Side-chain chemistry at a modelled antibody interface with RutC

A protein surface that mixes charged and nonpolar groups poses a chemical problem: a binder must cover the hydrocarbon without leaving charges or backbone groups stripped of water and unpaired. The site examined here, formed largely by helices and loops of the bacterial aminoacrylate peracid reductase RutC, was such a surface. The binder was an antibody Fv. The complexes were modelled, and every binding outcome was a prediction drawn from them rather than a measurement.

Target sequence: MARPVRVGNLVEVSGTAAADEQGNILGGDDYYEQTKAALRIIGEGLGQLGAFLEHVVRTRVYLRDPGRWEDAGRAHGEVFGQIRPANTIVGVAGFVDPRILVEVEATAVVEES

Starting design: VH: QVQLVQSGAEVKKPGASVKLSCKASGYSLTDYFMHWVRQAPGQSLEWLGWITPGGGYKQYSQKFQDRVTITRDTSARTSYMELSSLRSGDTAVYFCARGGPLIYPFLFDYWGKGTLVTVSS VL: DIQMTQSPDSLAVSLGERATINCKSSQSLYRRRIRSNRLAWYQQKPGQPPKVLIYWGSTRESGVPDRFSASGSGTDFTLTISSLQAADVAVYYCHQSRNQRITFGQGTKVEIK

Binder residues carry the prefix H: or L: for the heavy or light chain, and target residues carry none; numbering runs sequentially along each chain. In the starting model, CDR-H3 lay against F52, L53 and E54, CDR-H2 lay over G47 to G50, and light-chain arginines formed salt bridges with E54 and E111. Each trial made a replacement in the working design, the best found up to that point, and was compared with it.

Under H:G54I, predicted affinity for the target rose sharply. The glycine, in CDR-H2, had only grazed Q48. The binder now settled into a different position, with the isoleucine against M1, L26, R40, I41 and E44 and its backbone hydrogen bonded to E44. H:T52 also gained a hydrogen bond to E44, while an unfavorable approach of H:D31 to that glutamate disappeared. Burial of a branched hydrocarbon and better partners for E44 probably both contributed. This variant became the working design.

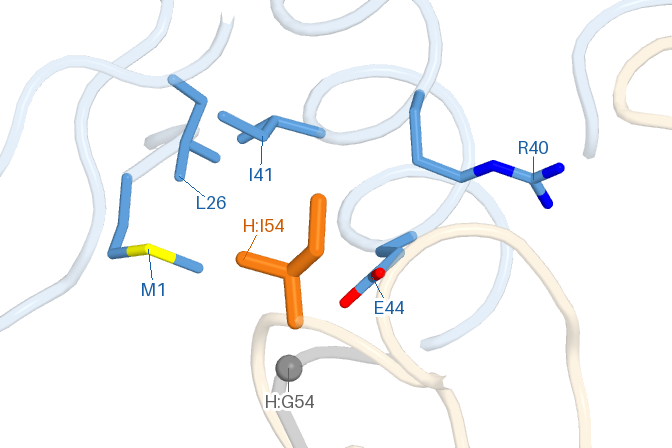
H:G54I with the old binder laid onto the new pose, showing the old side chain in gray, the new in orange, and target residues M1, L26, R40, I41 and E44 in blue. Each close-up shows one of several predicted models, with close polar atoms joined by dashes; some don't hold up in repeat predictions, and the text doesn't count them.

L:R33W, in CDR-L1, seemed to hurt predicted binding severely. The arginine had hydrogen bonded to the backbone of E54, V56 and I83 and rested against V57 and I83. Tryptophan lay instead against V109 and E111, with a hydrogen bond to the latter. A guanidinium group can donate to several carbonyl oxygens at once, which an indole cannot, and this probably explained the loss.

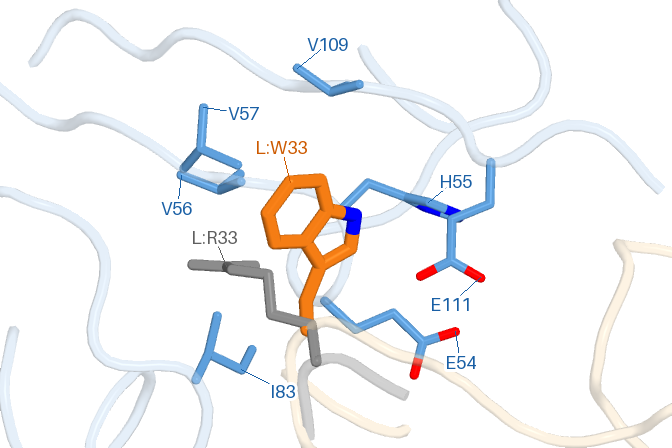
L:R33W, shown with E54, V56, I83, V109 and E111.

For the H:Y104R variant, binding to the target probably deteriorated. This CDR-H3 tyrosine had made only marginal contact with E54, and arginine found no lasting partner despite the nearby carboxylate. Although L:R98 gained a salt bridge with E111, the contacts offered no clear explanation of the decline.

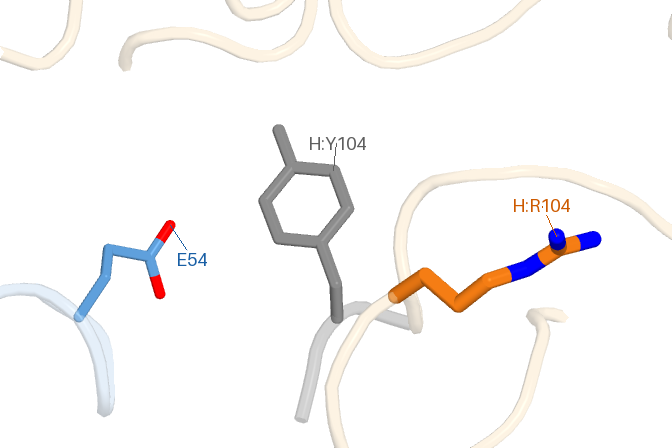
H:Y104R, shown with E54.

With H:Y57H, computed affinity went down. The CDR-H2 tyrosine had lain across E44 and Q48, whereas histidine reached only Q48, to which it formed a hydrogen bond. That bond apparently did not compensate for the smaller ring's reduced coverage of the helix.

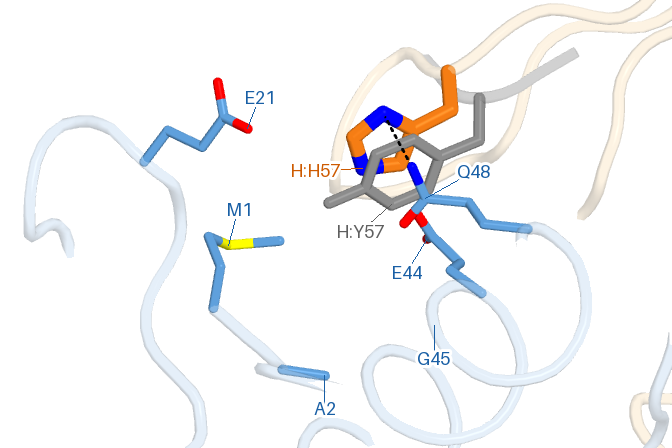
H:Y57H, shown with E44, G45 and Q48.

The replacement L:R38K seemed not to matter for predicted binding. Lysine preserved the salt bridge that this CDR-L1 arginine had made with E54, suggesting that either cation could serve. Elsewhere, L:Q100 gained a hydrogen bond to the G50 backbone and L:R33 lost touch with V57. With no clear advantage, the replacement was not retained.

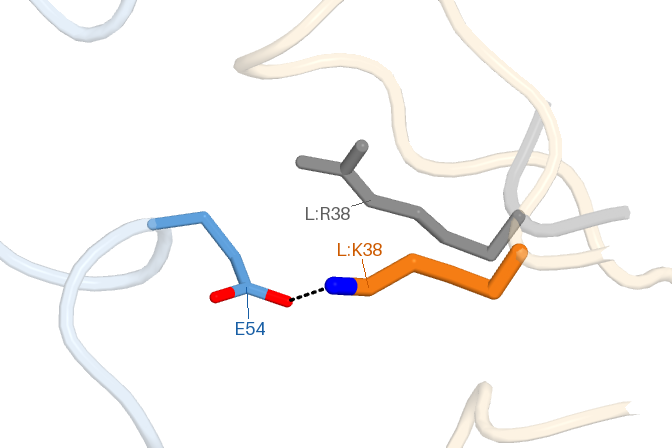
L:R38K, shown with E54.

In the L:R32E variant, binding probably persisted unchanged. The arginine, also in CDR-L1, had scarcely reached E111, and glutamate made no consistent contact with the target. Tolerance of a charge reversal suggested that this position lay at the margin of the interface. The working design kept its arginine.

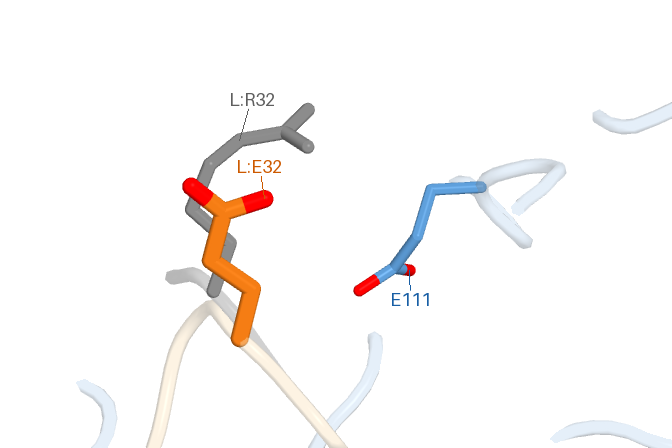
L:R32E, shown with E111.

Under L:R33Y, modelled affinity fell. Like tryptophan, tyrosine gave up the hydrogen bonds to the backbone of E54, V56 and I83 and lay against V109 and E111, in this case bonding to E111 through its own backbone. The penalty was smaller than with tryptophan, but a hydroxyl-bearing ring was evidently no substitute for the guanidinium group.

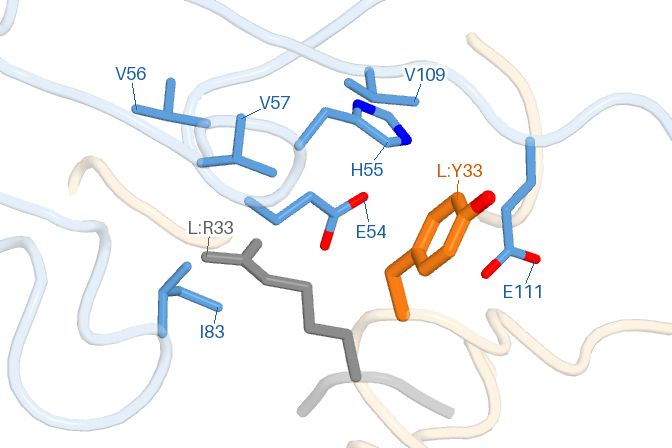
L:R33Y, shown with E54, V56, I83, V109 and E111.

H:P105Y, in CDR-H3, appeared to weaken binding in the model. Both proline and tyrosine touched F52, but with tyrosine present the neighboring H:F106 no longer did. The larger ring may have displaced its neighbor, or the loop may have depended on the rigidity of proline. New contacts of H:I103 with L53 and of L:Q100 with G47 and G50 did not make up the difference.

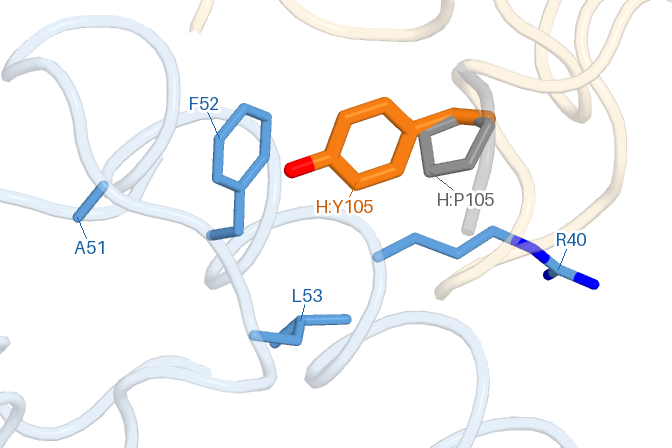
H:P105Y, shown with A51, F52 and L53.

For the H:Y57N variant, binding probably deteriorated a great deal. Asparagine retained contact with Q48 but lost the tyrosine's contact with E44, and L:Q100 came away from F52. The order of tyrosine, then histidine, then asparagine suggested that this part of the helix favored a broad aromatic face over a compact polar group.

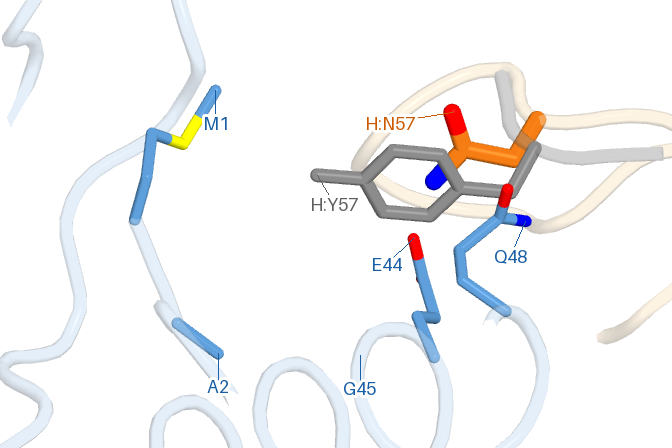
H:Y57N, shown with E44, G45 and Q48.

With H:L102D, predicted affinity declined. The CDR-H3 leucine had nestled against R40, L53 and V79, whereas aspartate held no stable contact, even with R40 available for a salt bridge. H:P105 also lost F52. The patch thus behaved as a nonpolar one, where a short carboxylate would presumably be costly to remove from water.

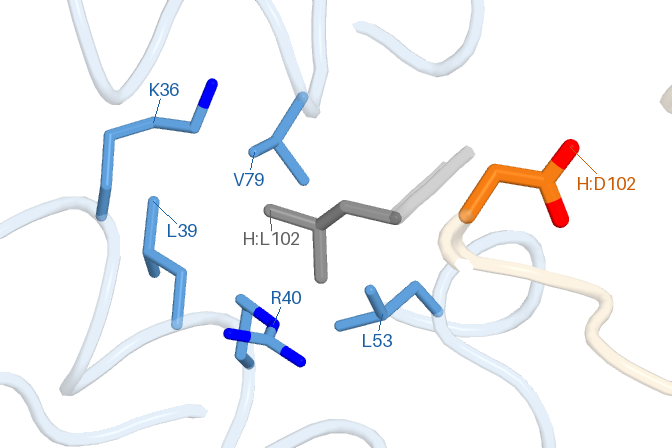
H:L102D, shown with K36, L39, R40, L53 and V79.

L:I34Y seemed to impair predicted binding. This CDR-L1 isoleucine had touched E54; tyrosine kept that contact, reached I83 and added a hydrogen bond to the E54 backbone. Meanwhile L:R33 lost contact with V57. The ring may have crowded the adjacent arginine, but the same loss had been harmless with L:R38K, so the cause remained uncertain.

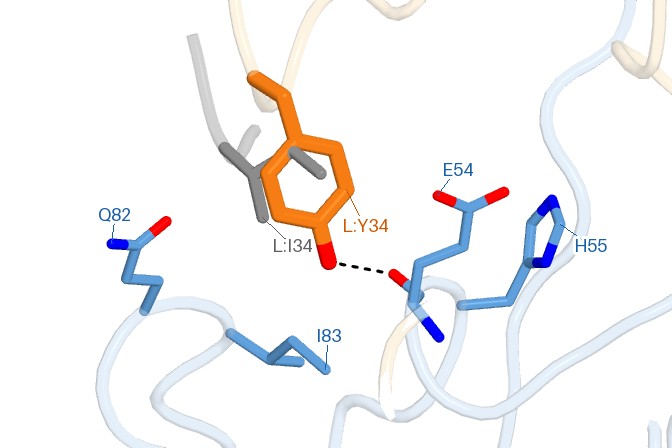
L:I34Y, shown with E54, H55, Q82 and I83.

For H:I54H, binding probably became much weaker. Histidine left the site that isoleucine had occupied among M1, L26, R40, I41 and E44 and touched only Q48. The binder moved and regained features of the starting model: H:D31 again approached the like-charged E44, and H:T52 lost its hydrogen bond there. A flat, polar ring seemed unable to anchor the arrangement that isoleucine had supported.

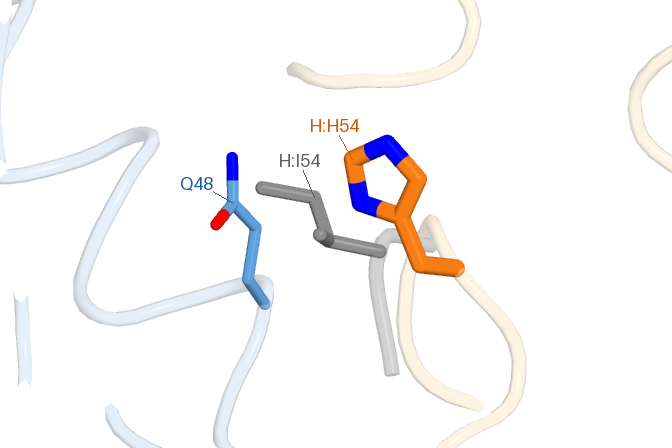
H:I54H with the old binder laid onto the new pose, shown with Q48.

Under L:R33I, expected affinity dropped. Isoleucine, which has no side-chain donor, exchanged the arginine's contacts for a hydrogen bond from its own backbone to E111. Aromatic and aliphatic replacements alike had now lost the bonds to E54, V56 and I83, strengthening the inference that these bonds were what made arginine valuable.

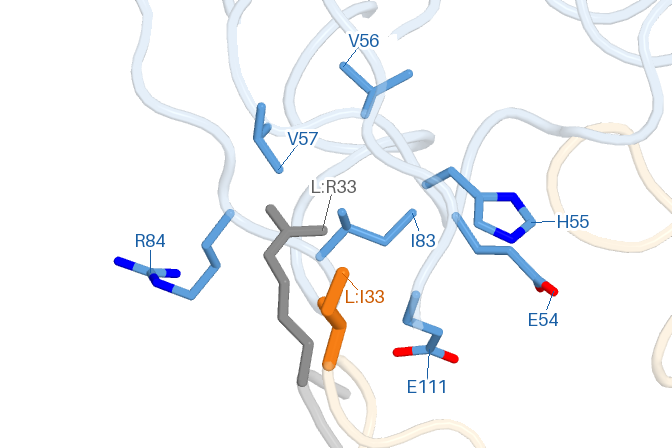
L:R33I, shown with E54, V56, I83 and E111.

H:I54T appeared to damage binding badly in the prediction. Threonine kept the backbone hydrogen bond to E44, added another to the same residue and still touched I41, but it no longer reached M1, L26 or R40. Since both side chains are beta-branched, the comparison pointed to the length and nonpolar surface of isoleucine, for which extra hydrogen bonding was a poor exchange.

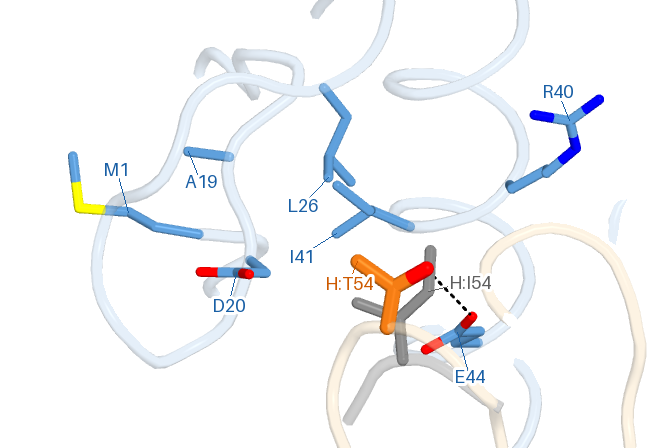
H:I54T, shown with M1, L26, R40, I41 and E44.

For the L:R98Y variant, binding to the target probably improved. In this CDR-L3 position, arginine and tyrosine each only brushed E111, and the other noted change was that H:I54 lost contact with R40. The contacts therefore did not account for the gain. The replacement was carried into the working design.

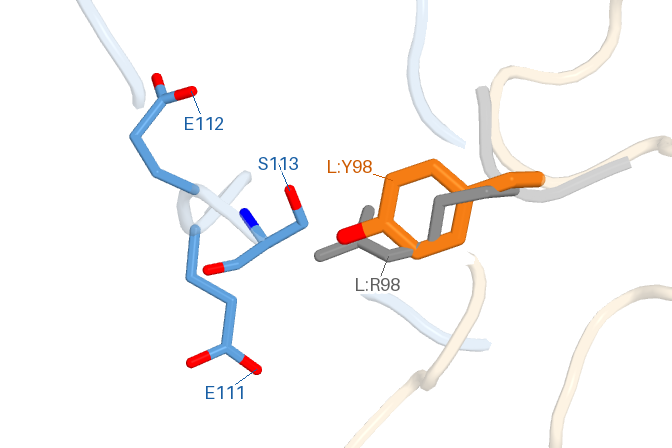
L:R98Y, shown with E111, E112 and S113.

With H:I54R, computed affinity fell steeply. Isoleucine had been lodged among M1, D20, L26, I41 and E44, but arginine paired with neither acid and touched only Q48. The binder again moved, and H:D31 traded a salt bridge with R40 for proximity to E44. As with histidine, the site appeared to need a nonpolar occupant despite the charges around it.

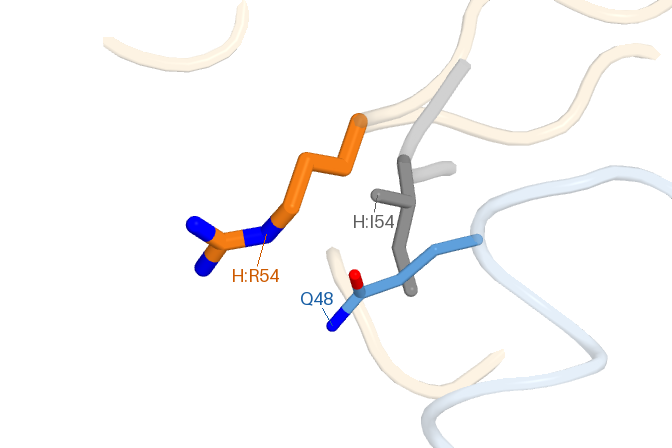
H:I54R with the old binder laid onto the new pose, shown with Q48.

H:L102F seemed to help predicted binding. Leucine in the working design had touched K36, R40 and V79; phenylalanine kept these partners and extended to L39 and L53. In addition, H:I54 recovered R40 and H:Y57 reached M1. The larger ring probably covered the patch more completely, including the hydrocarbon stems of the basic residues, consistent with the earlier decline under aspartate. This replacement was retained.

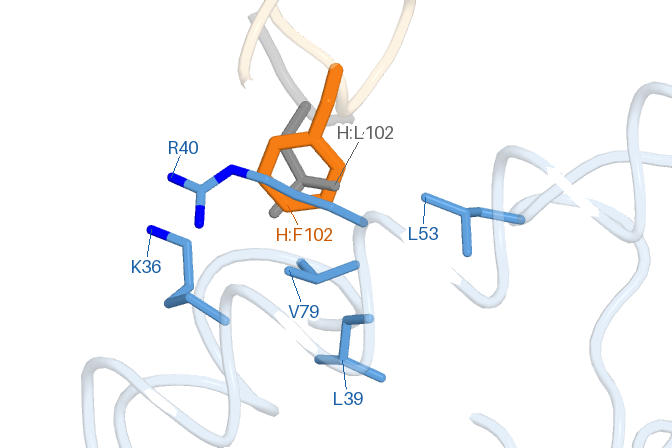
H:L102F, shown with K36, L39, R40, L53 and V79.

The best design overall was therefore H:G54I/H:L102F/L:R98Y. It was predicted to bind far better than the starting design, and its interface was modelled with confidence.

Final design: VH: QVQLVQSGAEVKKPGASVKLSCKASGYSLTDYFMHWVRQAPGQSLEWLGWITPIGGYKQYSQKFQDRVTITRDTSARTSYMELSSLRSGDTAVYFCARGGPFIYPFLFDYWGKGTLVTVSS VL: DIQMTQSPDSLAVSLGERATINCKSSQSLYRRRIRSNRLAWYQQKPGQPPKVLIYWGSTRESGVPDRFSASGSGTDFTLTISSLQAADVAVYYCHQSYNQRITFGQGTKVEIK

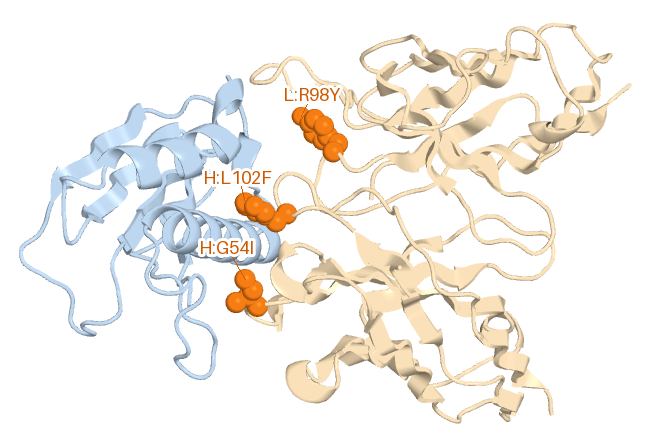
The whole final complex, with the target in pale blue, the binder in pale orange and the side chains that differ from the start as orange spheres.

Taken together, the predictions favored nonpolar anchors on both sides of the helix bearing R40 and E44: isoleucine at H:54, beside L26 and I41, and phenylalanine at H:102, against L39, L53 and V79. They also favored the broad ring of H:Y57 over E44 and Q48, and proline at H:105, which shared F52 with H:F106. Polar groups were useful where they had definite partners. Arginine at L:33 engaged the target backbone, most consistently at V56 and I83, and either arginine or lysine at L:38 paired with E54. In the final model H:T52 and the CDR-H2 backbone hydrogen bonded to E44, and H:D31 paired with R40. Tyrosine was preferred to arginine at H:104 and L:98 for reasons that remained unclear, while L:32 tolerated either charge.

The predictions argued against polar or charged side chains at the anchors, even when an opposite charge lay nearby, and against smaller polar residues at H:57. They likewise disfavored trading L:R33 for a ring or a hydrocarbon, and introducing tyrosine at H:105 or L:34. An added hydrogen bond did not repay the loss of well-fitted nonpolar contact at either H:54 or H:57.